The target is a DUF4177 domain-containing protein from Verrucomicrobiota.

Target sequence: MSLSYKSFVVTVPGLKVKGDDTSTKMSGMISEVLNEQAKFGWELKQITPALIRDGALQKVILTMEKEVKKSKD

Starting nanobody, numbered sequentially along the chain: QVQLVESGGGLVQAGGSLRLSCAASGSIADALMVGWYRQAPGKQRELVAAIVKGGPPDYADSVKGRFTLSRDNAKNTVYLQMNSLKPEDTAVYYCNVLLGQSYWGQGTQVTVSS

Structure prediction before any mutation:
């Protein structure tokens, strides 16, 4: 039994929109990838701000952890 | 808007192989996630395999060792190589791409006879 880790960047692509649209899109993309990755056994360990502009997260790094059970018991 | 078209499905005997293709109408090189789902009659759609940009593929336990997900960014195409097929793999297979939002194909039928 061992732990596996991966990290990847989430960026909101495309058109900049005033107000909370960037934050809402970021939140939605994070939720979607976390929920889908959870189906493979990945758990969120850390969200690291990678780019903050005008008080809004433009890029974040998600670090995920998975327990790898390859041996037969 | 990205359009996704799956192909390569069909009828195959148990133990056989099929290769599914998902052609995208535009670049998917920057997609956060690409993957394959399947839905058998009367069942919920389930995640089969996915790859997050920059990482290795992940597979559902039921297909590990039998299915291989790959992508060819030059062709804007995602593949699912399915080997050692079983009757329980019978389903409609859908391609999914997360690029700002989620995009779905219309699906391709895979039928595995015993």

All structures and effects on binding described here were computed rather than measured, so treat them as plausible guesses.

## Step 1: L98T

L98T in CDR3 was predicted to be severely damaging. The nanobody's Leu98 had rested against Glu32 on a target helix, and with threonine there the complex could not be modelled reliably. The shorter, more polar side chain probably could not reproduce that packing.

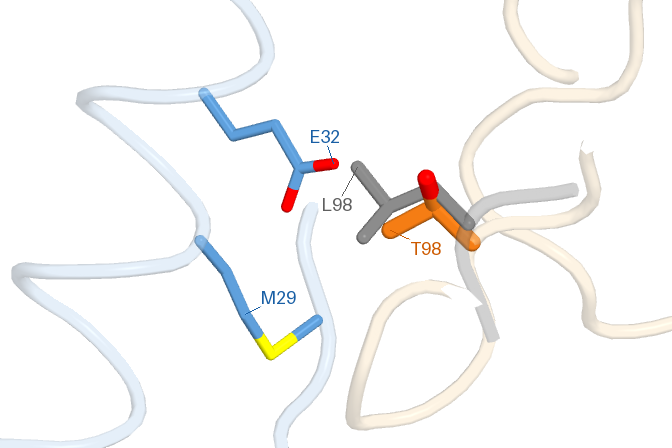
L98T near target Met29 and Glu32, with the old side chain in gray, the new one in orange and target residues in blue. In every panel, a dashed line is a polar contact in that particular model; the description keeps to bonds found in a majority of the models.

## Step 2: Y59H

The CDR2 mutation Y59H was predicted to be tolerated, with no clear gain, and was not kept. Tyrosine and histidine both only grazed target Phe40, which suggests that this side chain contributed little to the interface.

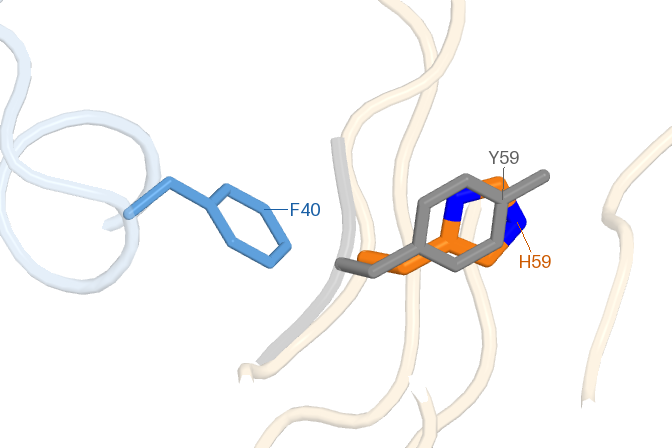
Y59H beside target Phe40.

## Step 3: A50P

With A50P in CDR2, the modelled interaction got weaker. The binder's Ala50 had sat against target Phe40, whereas the proline variant had no convincing placement. Proline restricts the backbone and lacks an amide hydrogen, so it may have distorted this part of the nanobody.

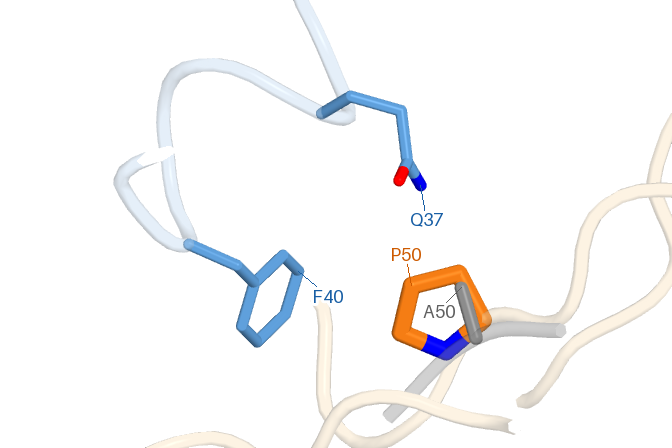
A50P with target Gln37 and Phe40.

## Step 4: S102M

S102M in CDR3 underperformed the starting design by a wide margin in silico. The binder's Ser102 had made a hydrogen bond to target Glu32, and the variant gave no trustworthy complex. Methionine removes the hydroxyl and adds bulk, and this step could not separate the two effects.

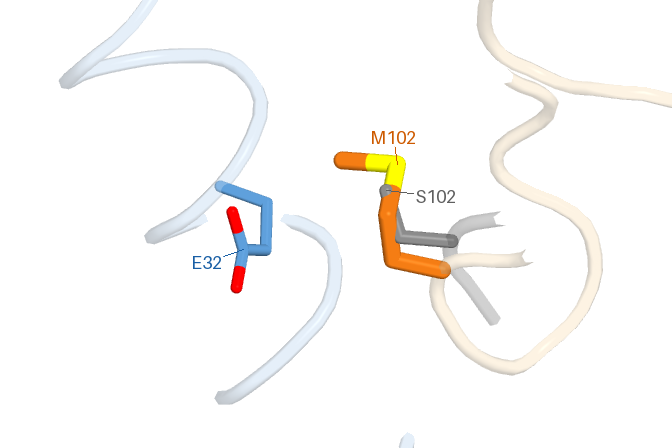
S102M next to target Glu32.

## Step 5: L32I

L32I in CDR1 was predicted to be damaging. The nanobody's Leu32 had touched a hydrophobic patch formed by target Phe8, Val10, Met29 and Val33. Isoleucine held on to Val10 and Met29 but lost Phe8 and Val33. Since the two side chains are isomers, shape was the likely cause: isoleucine branches closer to the backbone.

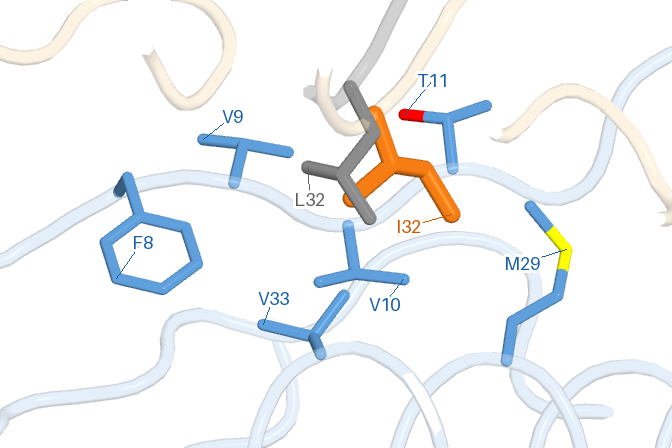
L32I among target Phe8, Val9, Val10, Thr11, Met29 and Val33.

## Step 6: L32G

The modelled interaction became much weaker with L32G, and the nanobody's position on the target was uncertain. Glycine leaves nothing to cover the hydrophobic patch that leucine had occupied, and it may also have loosened CDR1.

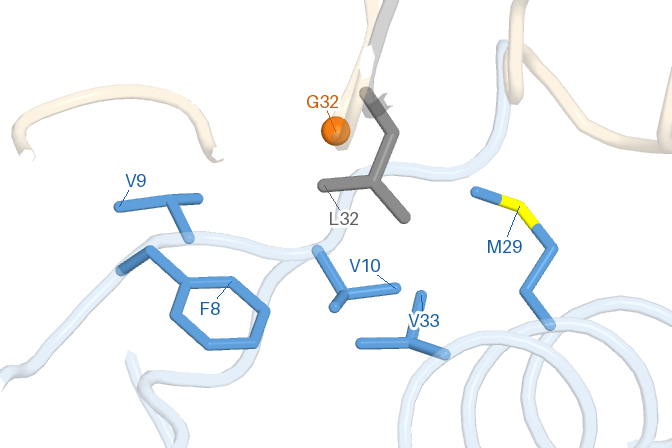
L32G with target Phe8, Val9, Val10, Met29 and Val33.

## Step 7: L98I

L98I heavily underperformed the starting design in silico. Where leucine had lain against target Glu32, isoleucine yielded no dependable arrangement. It is just as large and hydrophobic, so size and polarity could not explain both results at this position. Isoleucine and threonine both branch at the beta carbon, which may fit poorly here.

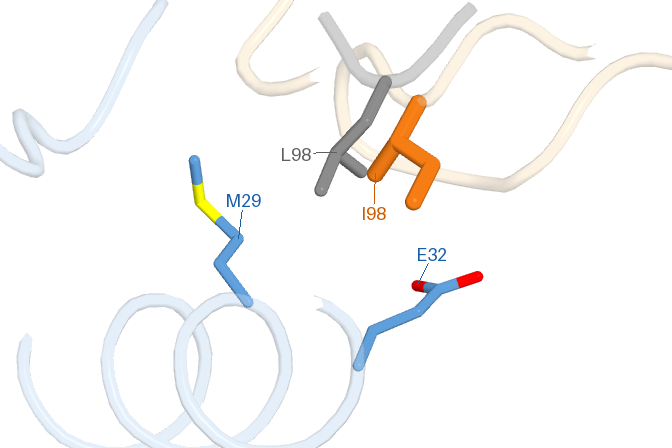
L98I near target Met29 and Glu32.

## Step 8: L32F

L32F was predicted to be highly damaging, and no credible complex emerged. Phenylalanine is hydrophobic, but its rigid ring was probably too large for the space leucine had filled between the target's strand and helix. Together with the isoleucine and glycine results, this pointed to a need for leucine's particular size and shape.

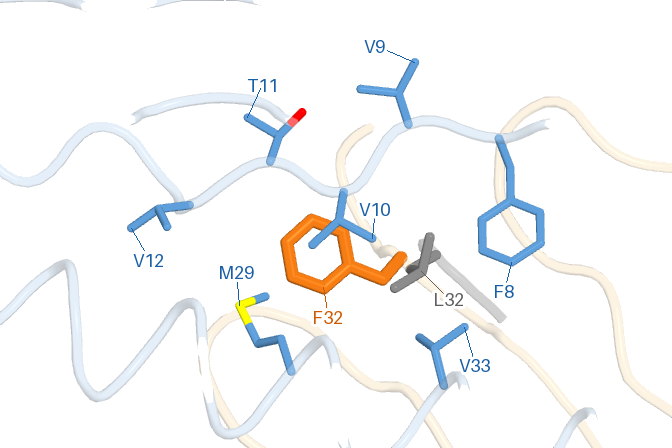
L32F among target Phe8, Val9, Val10, Thr11, Val12, Met29 and Val33.

## Step 9: A50L

With A50L, the modelled interaction got stronger, and this became the best design so far. Leucine kept alanine's contact with target Phe40 and also reached target Glu36, apparently filling spare room along the helix without proline's backbone constraint.

Elsewhere, binder Met33 gained a contact with target Glu32, and binder Lys64 no longer lay close to the like-charged target Lys66. Both shifts may have helped.

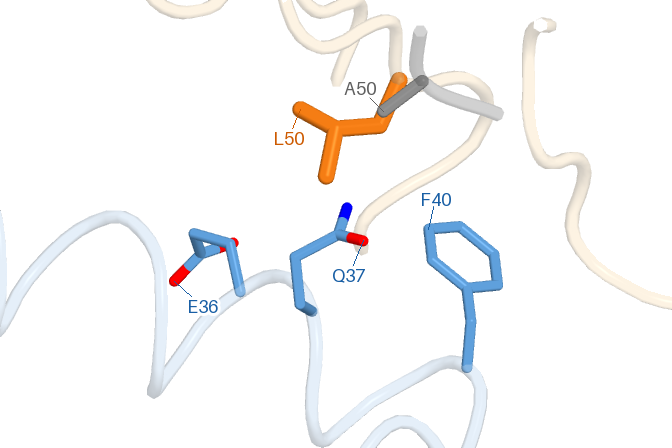
A50L with target Glu36, Gln37 and Phe40.

## Step 10: G100Q

Adding G100Q in CDR3 gave a variant that underperformed the A50L design in silico. The binder's Gly100 had only brushed target Pro13, Lys25 and Met29. Glutamine settled against Pro13, but the neighbouring binder Leu99 lost its own contact with that proline. Trading a hydrophobic partner for a polar one may have been a poor exchange.

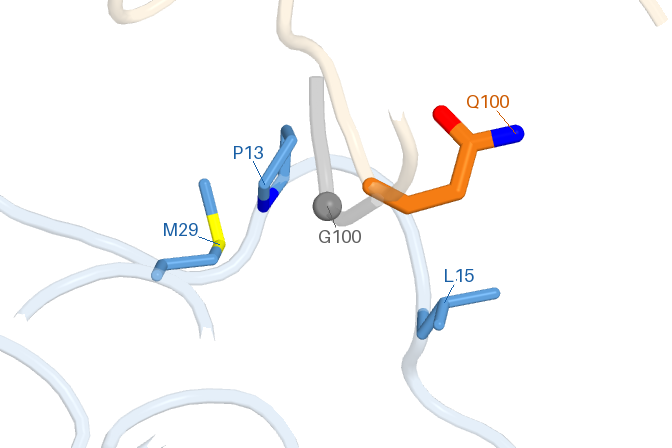
G100Q near target Pro13, Leu15 and Met29.

## Step 11: D58N

D58N in CDR2 was predicted to be very damaging. The binder's Asp58 had formed a salt bridge with target Lys6, accepted a hydrogen bond from Trp42 and leaned on Phe40. The asparagine variant could not be placed with any certainty. Asparagine is nearly the same size but neutral, which implicated the lost negative charge.

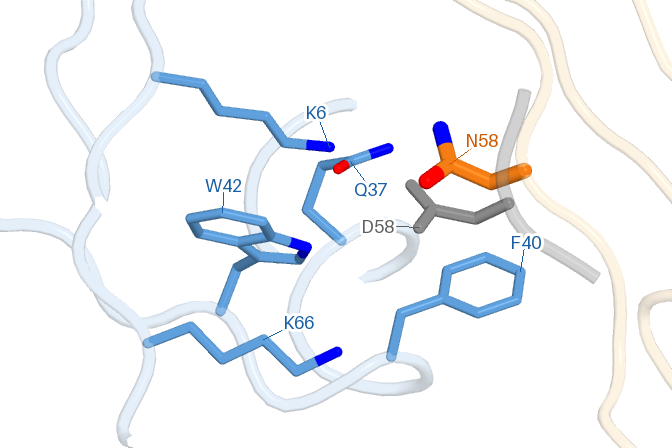
D58N with target Lys6, Gln37, Phe40, Trp42 and Lys66.

## Step 12: D58P

D58P weakened the modelled interaction relative to the best design so far. The nanobody sat differently on the target, with its Pro58 against target Pro49 instead of aspartate's partners Lys6, Phe40 and Trp42. Proline can make neither of the polar side-chain contacts, which may have been needed to hold the original orientation.

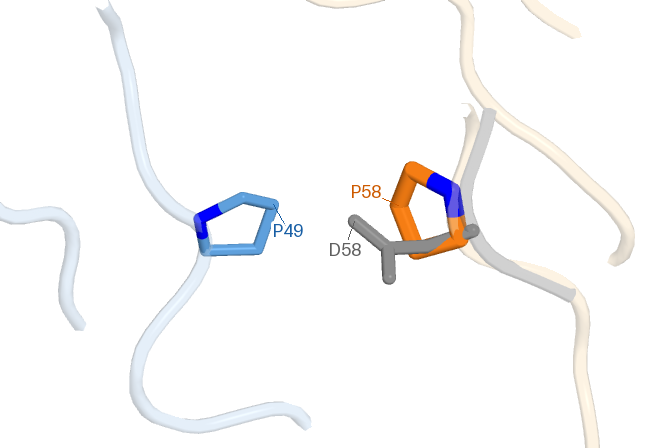
D58P beside target Pro49, with the old binder laid onto the new pose.

## Step 13: D58E

D58E outperformed the best design so far in silico and was carried forward with A50L. Glutamate preserved the salt bridge to target Lys6, the hydrogen bond to Trp42 and the packing against Phe40, and added a hydrogen bond to Gln37. Its extra methylene presumably gave the same charge a better reach.

Binder Ser102 lost its hydrogen bond to target Glu32 along the way. That bond therefore looked dispensable, making bulk the likelier problem with S102M.

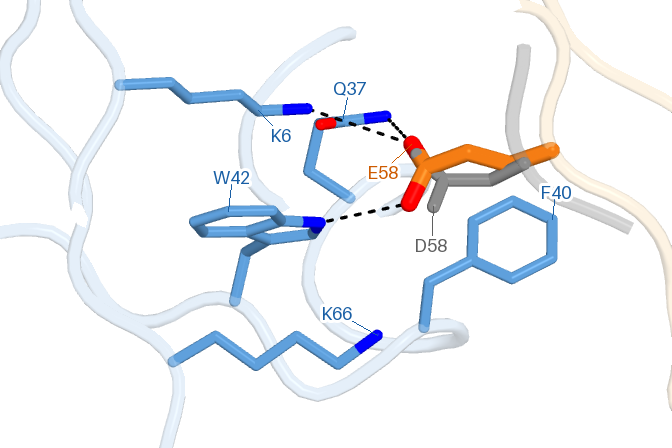
D58E with target Lys6, Gln37, Phe40, Trp42 and Lys66.

## Step 14: E58M

The modelled interaction got far weaker with E58M, and no reliable binding geometry was found. Methionine is about as long as glutamate, but cannot replace its salt bridge to target Lys6 or its hydrogen bonds to Gln37 and Trp42. Reach without a carboxylate seemed to be of little use.

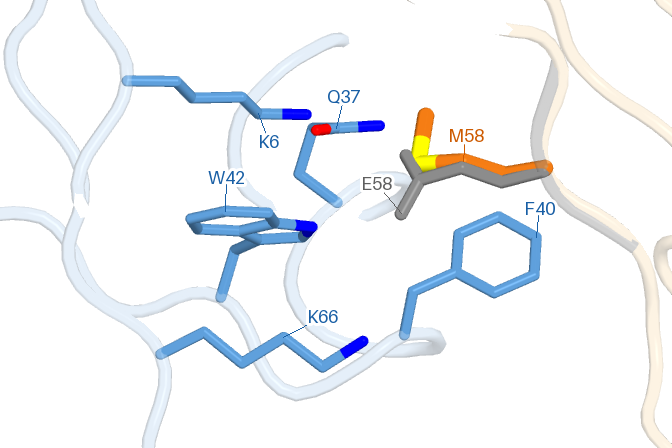
E58M laid onto the earlier design's pose, with target Lys6, Gln37, Phe40, Trp42 and Lys66.

## Step 15: V52L

V52L in CDR2 was predicted to be tolerated but no better, so valine stayed. The binder's Val52 had contacted target Phe8, Val33 and Gln37, while leucine touched only Phe8. Meanwhile, binder Ser102 regained its hydrogen bond to target Glu32, and the changes may have roughly cancelled out.

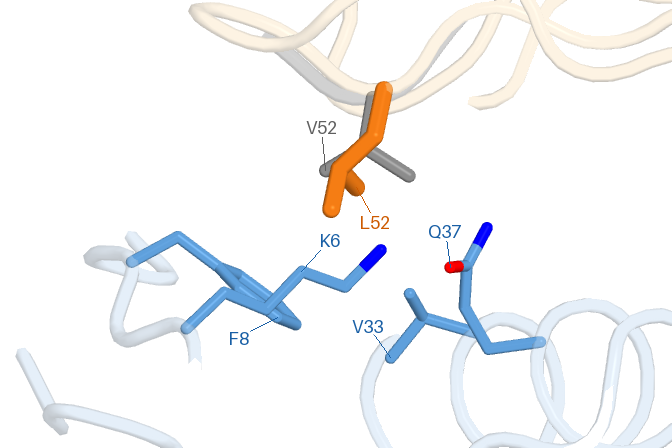
V52L near target Lys6, Phe8, Val33 and Gln37.

## Step 16: L50K

In silico, L50K badly underperformed the A50L/D58E design. The binder's Leu50 had nestled against target Glu36 and Phe40, and lysine left the complex poorly defined. Although lysine might in principle pair with Glu36, the cost of confining a charge in this packed site probably outweighed any attraction.

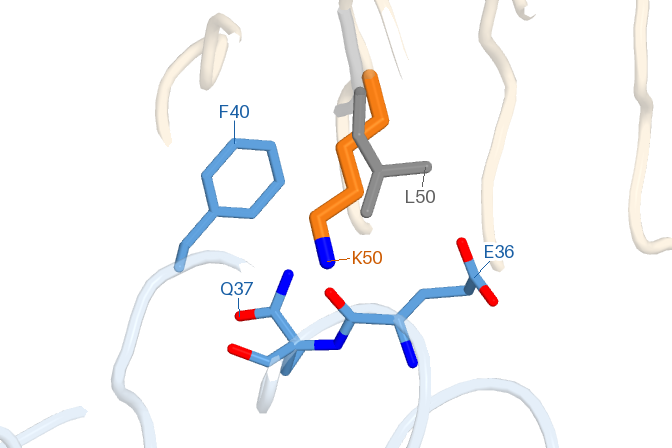
L50K laid onto the earlier design's pose, with target Glu36, Gln37 and Phe40.

## Step 17: G55Q

G55Q in CDR2 was predicted to be advantageous and was kept. The binder's Gly55 had made no consistent contact, whereas glutamine lay along target Lys6 and hydrogen-bonded to the backbone of Ser7. A long side chain ending in an amide suits an exposed strand backbone, and it probably helped by extending the interface.

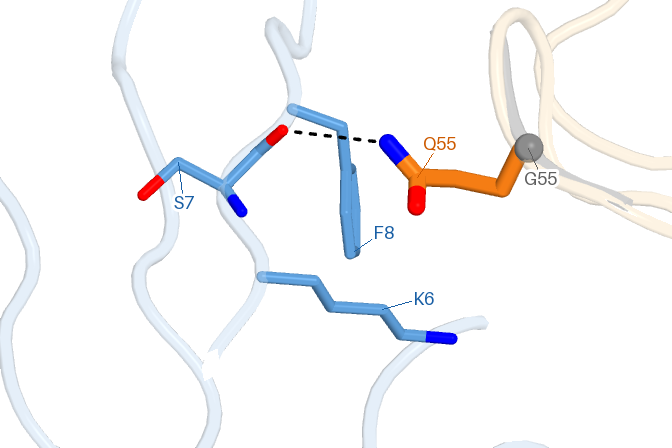
G55Q with target Lys6, Ser7 and Phe8.

## The final design and what the target wants

The best design overall was A50L/G55Q/D58E, with all three mutations in CDR2. It far outperformed the starting nanobody in silico, and its interface was predicted with confidence.

Final sequence: QVQLVESGGGLVQAGGSLRLSCAASGSIADALMVGWYRQAPGKQRELVALIVKGQPPEYADSVKGRFTLSRDNAKNTVYLQMNSLKPEDTAVYYCNVLLGQSYWGQGTQVTVSS

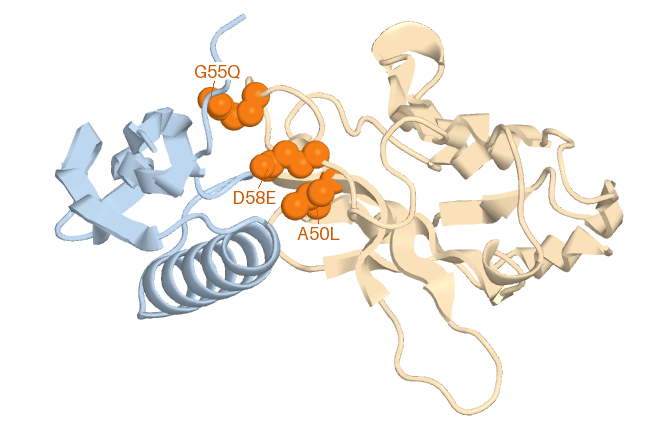
The whole final complex, with the target in pale blue, the binder in pale orange and the A50L/G55Q/D58E side chains as orange spheres.

The predictions favor a negative charge at binder position 58, preferably glutamate, to engage target Lys6, Gln37 and Trp42 beside Phe40. They also favor leucine at three binder positions: 32 in the patch of Phe8, Val10, Met29 and Val33; 50 against Glu36 and Phe40; and 98 against Met29 and Glu32. Glutamine at binder position 55 adds a link to the target backbone, while position 52 accepts valine or leucine. The binder's Met33, Tyr37, Leu47 and Leu99 also contacted the target, but were never varied.

The same predictions argue against neutral residues at binder position 58, proline or lysine at 50, beta-branched residues at 98, and glycine, isoleucine or phenylalanine at 32. Binder Gly100 and Ser102 seem best left small, though only one larger replacement was tried at each.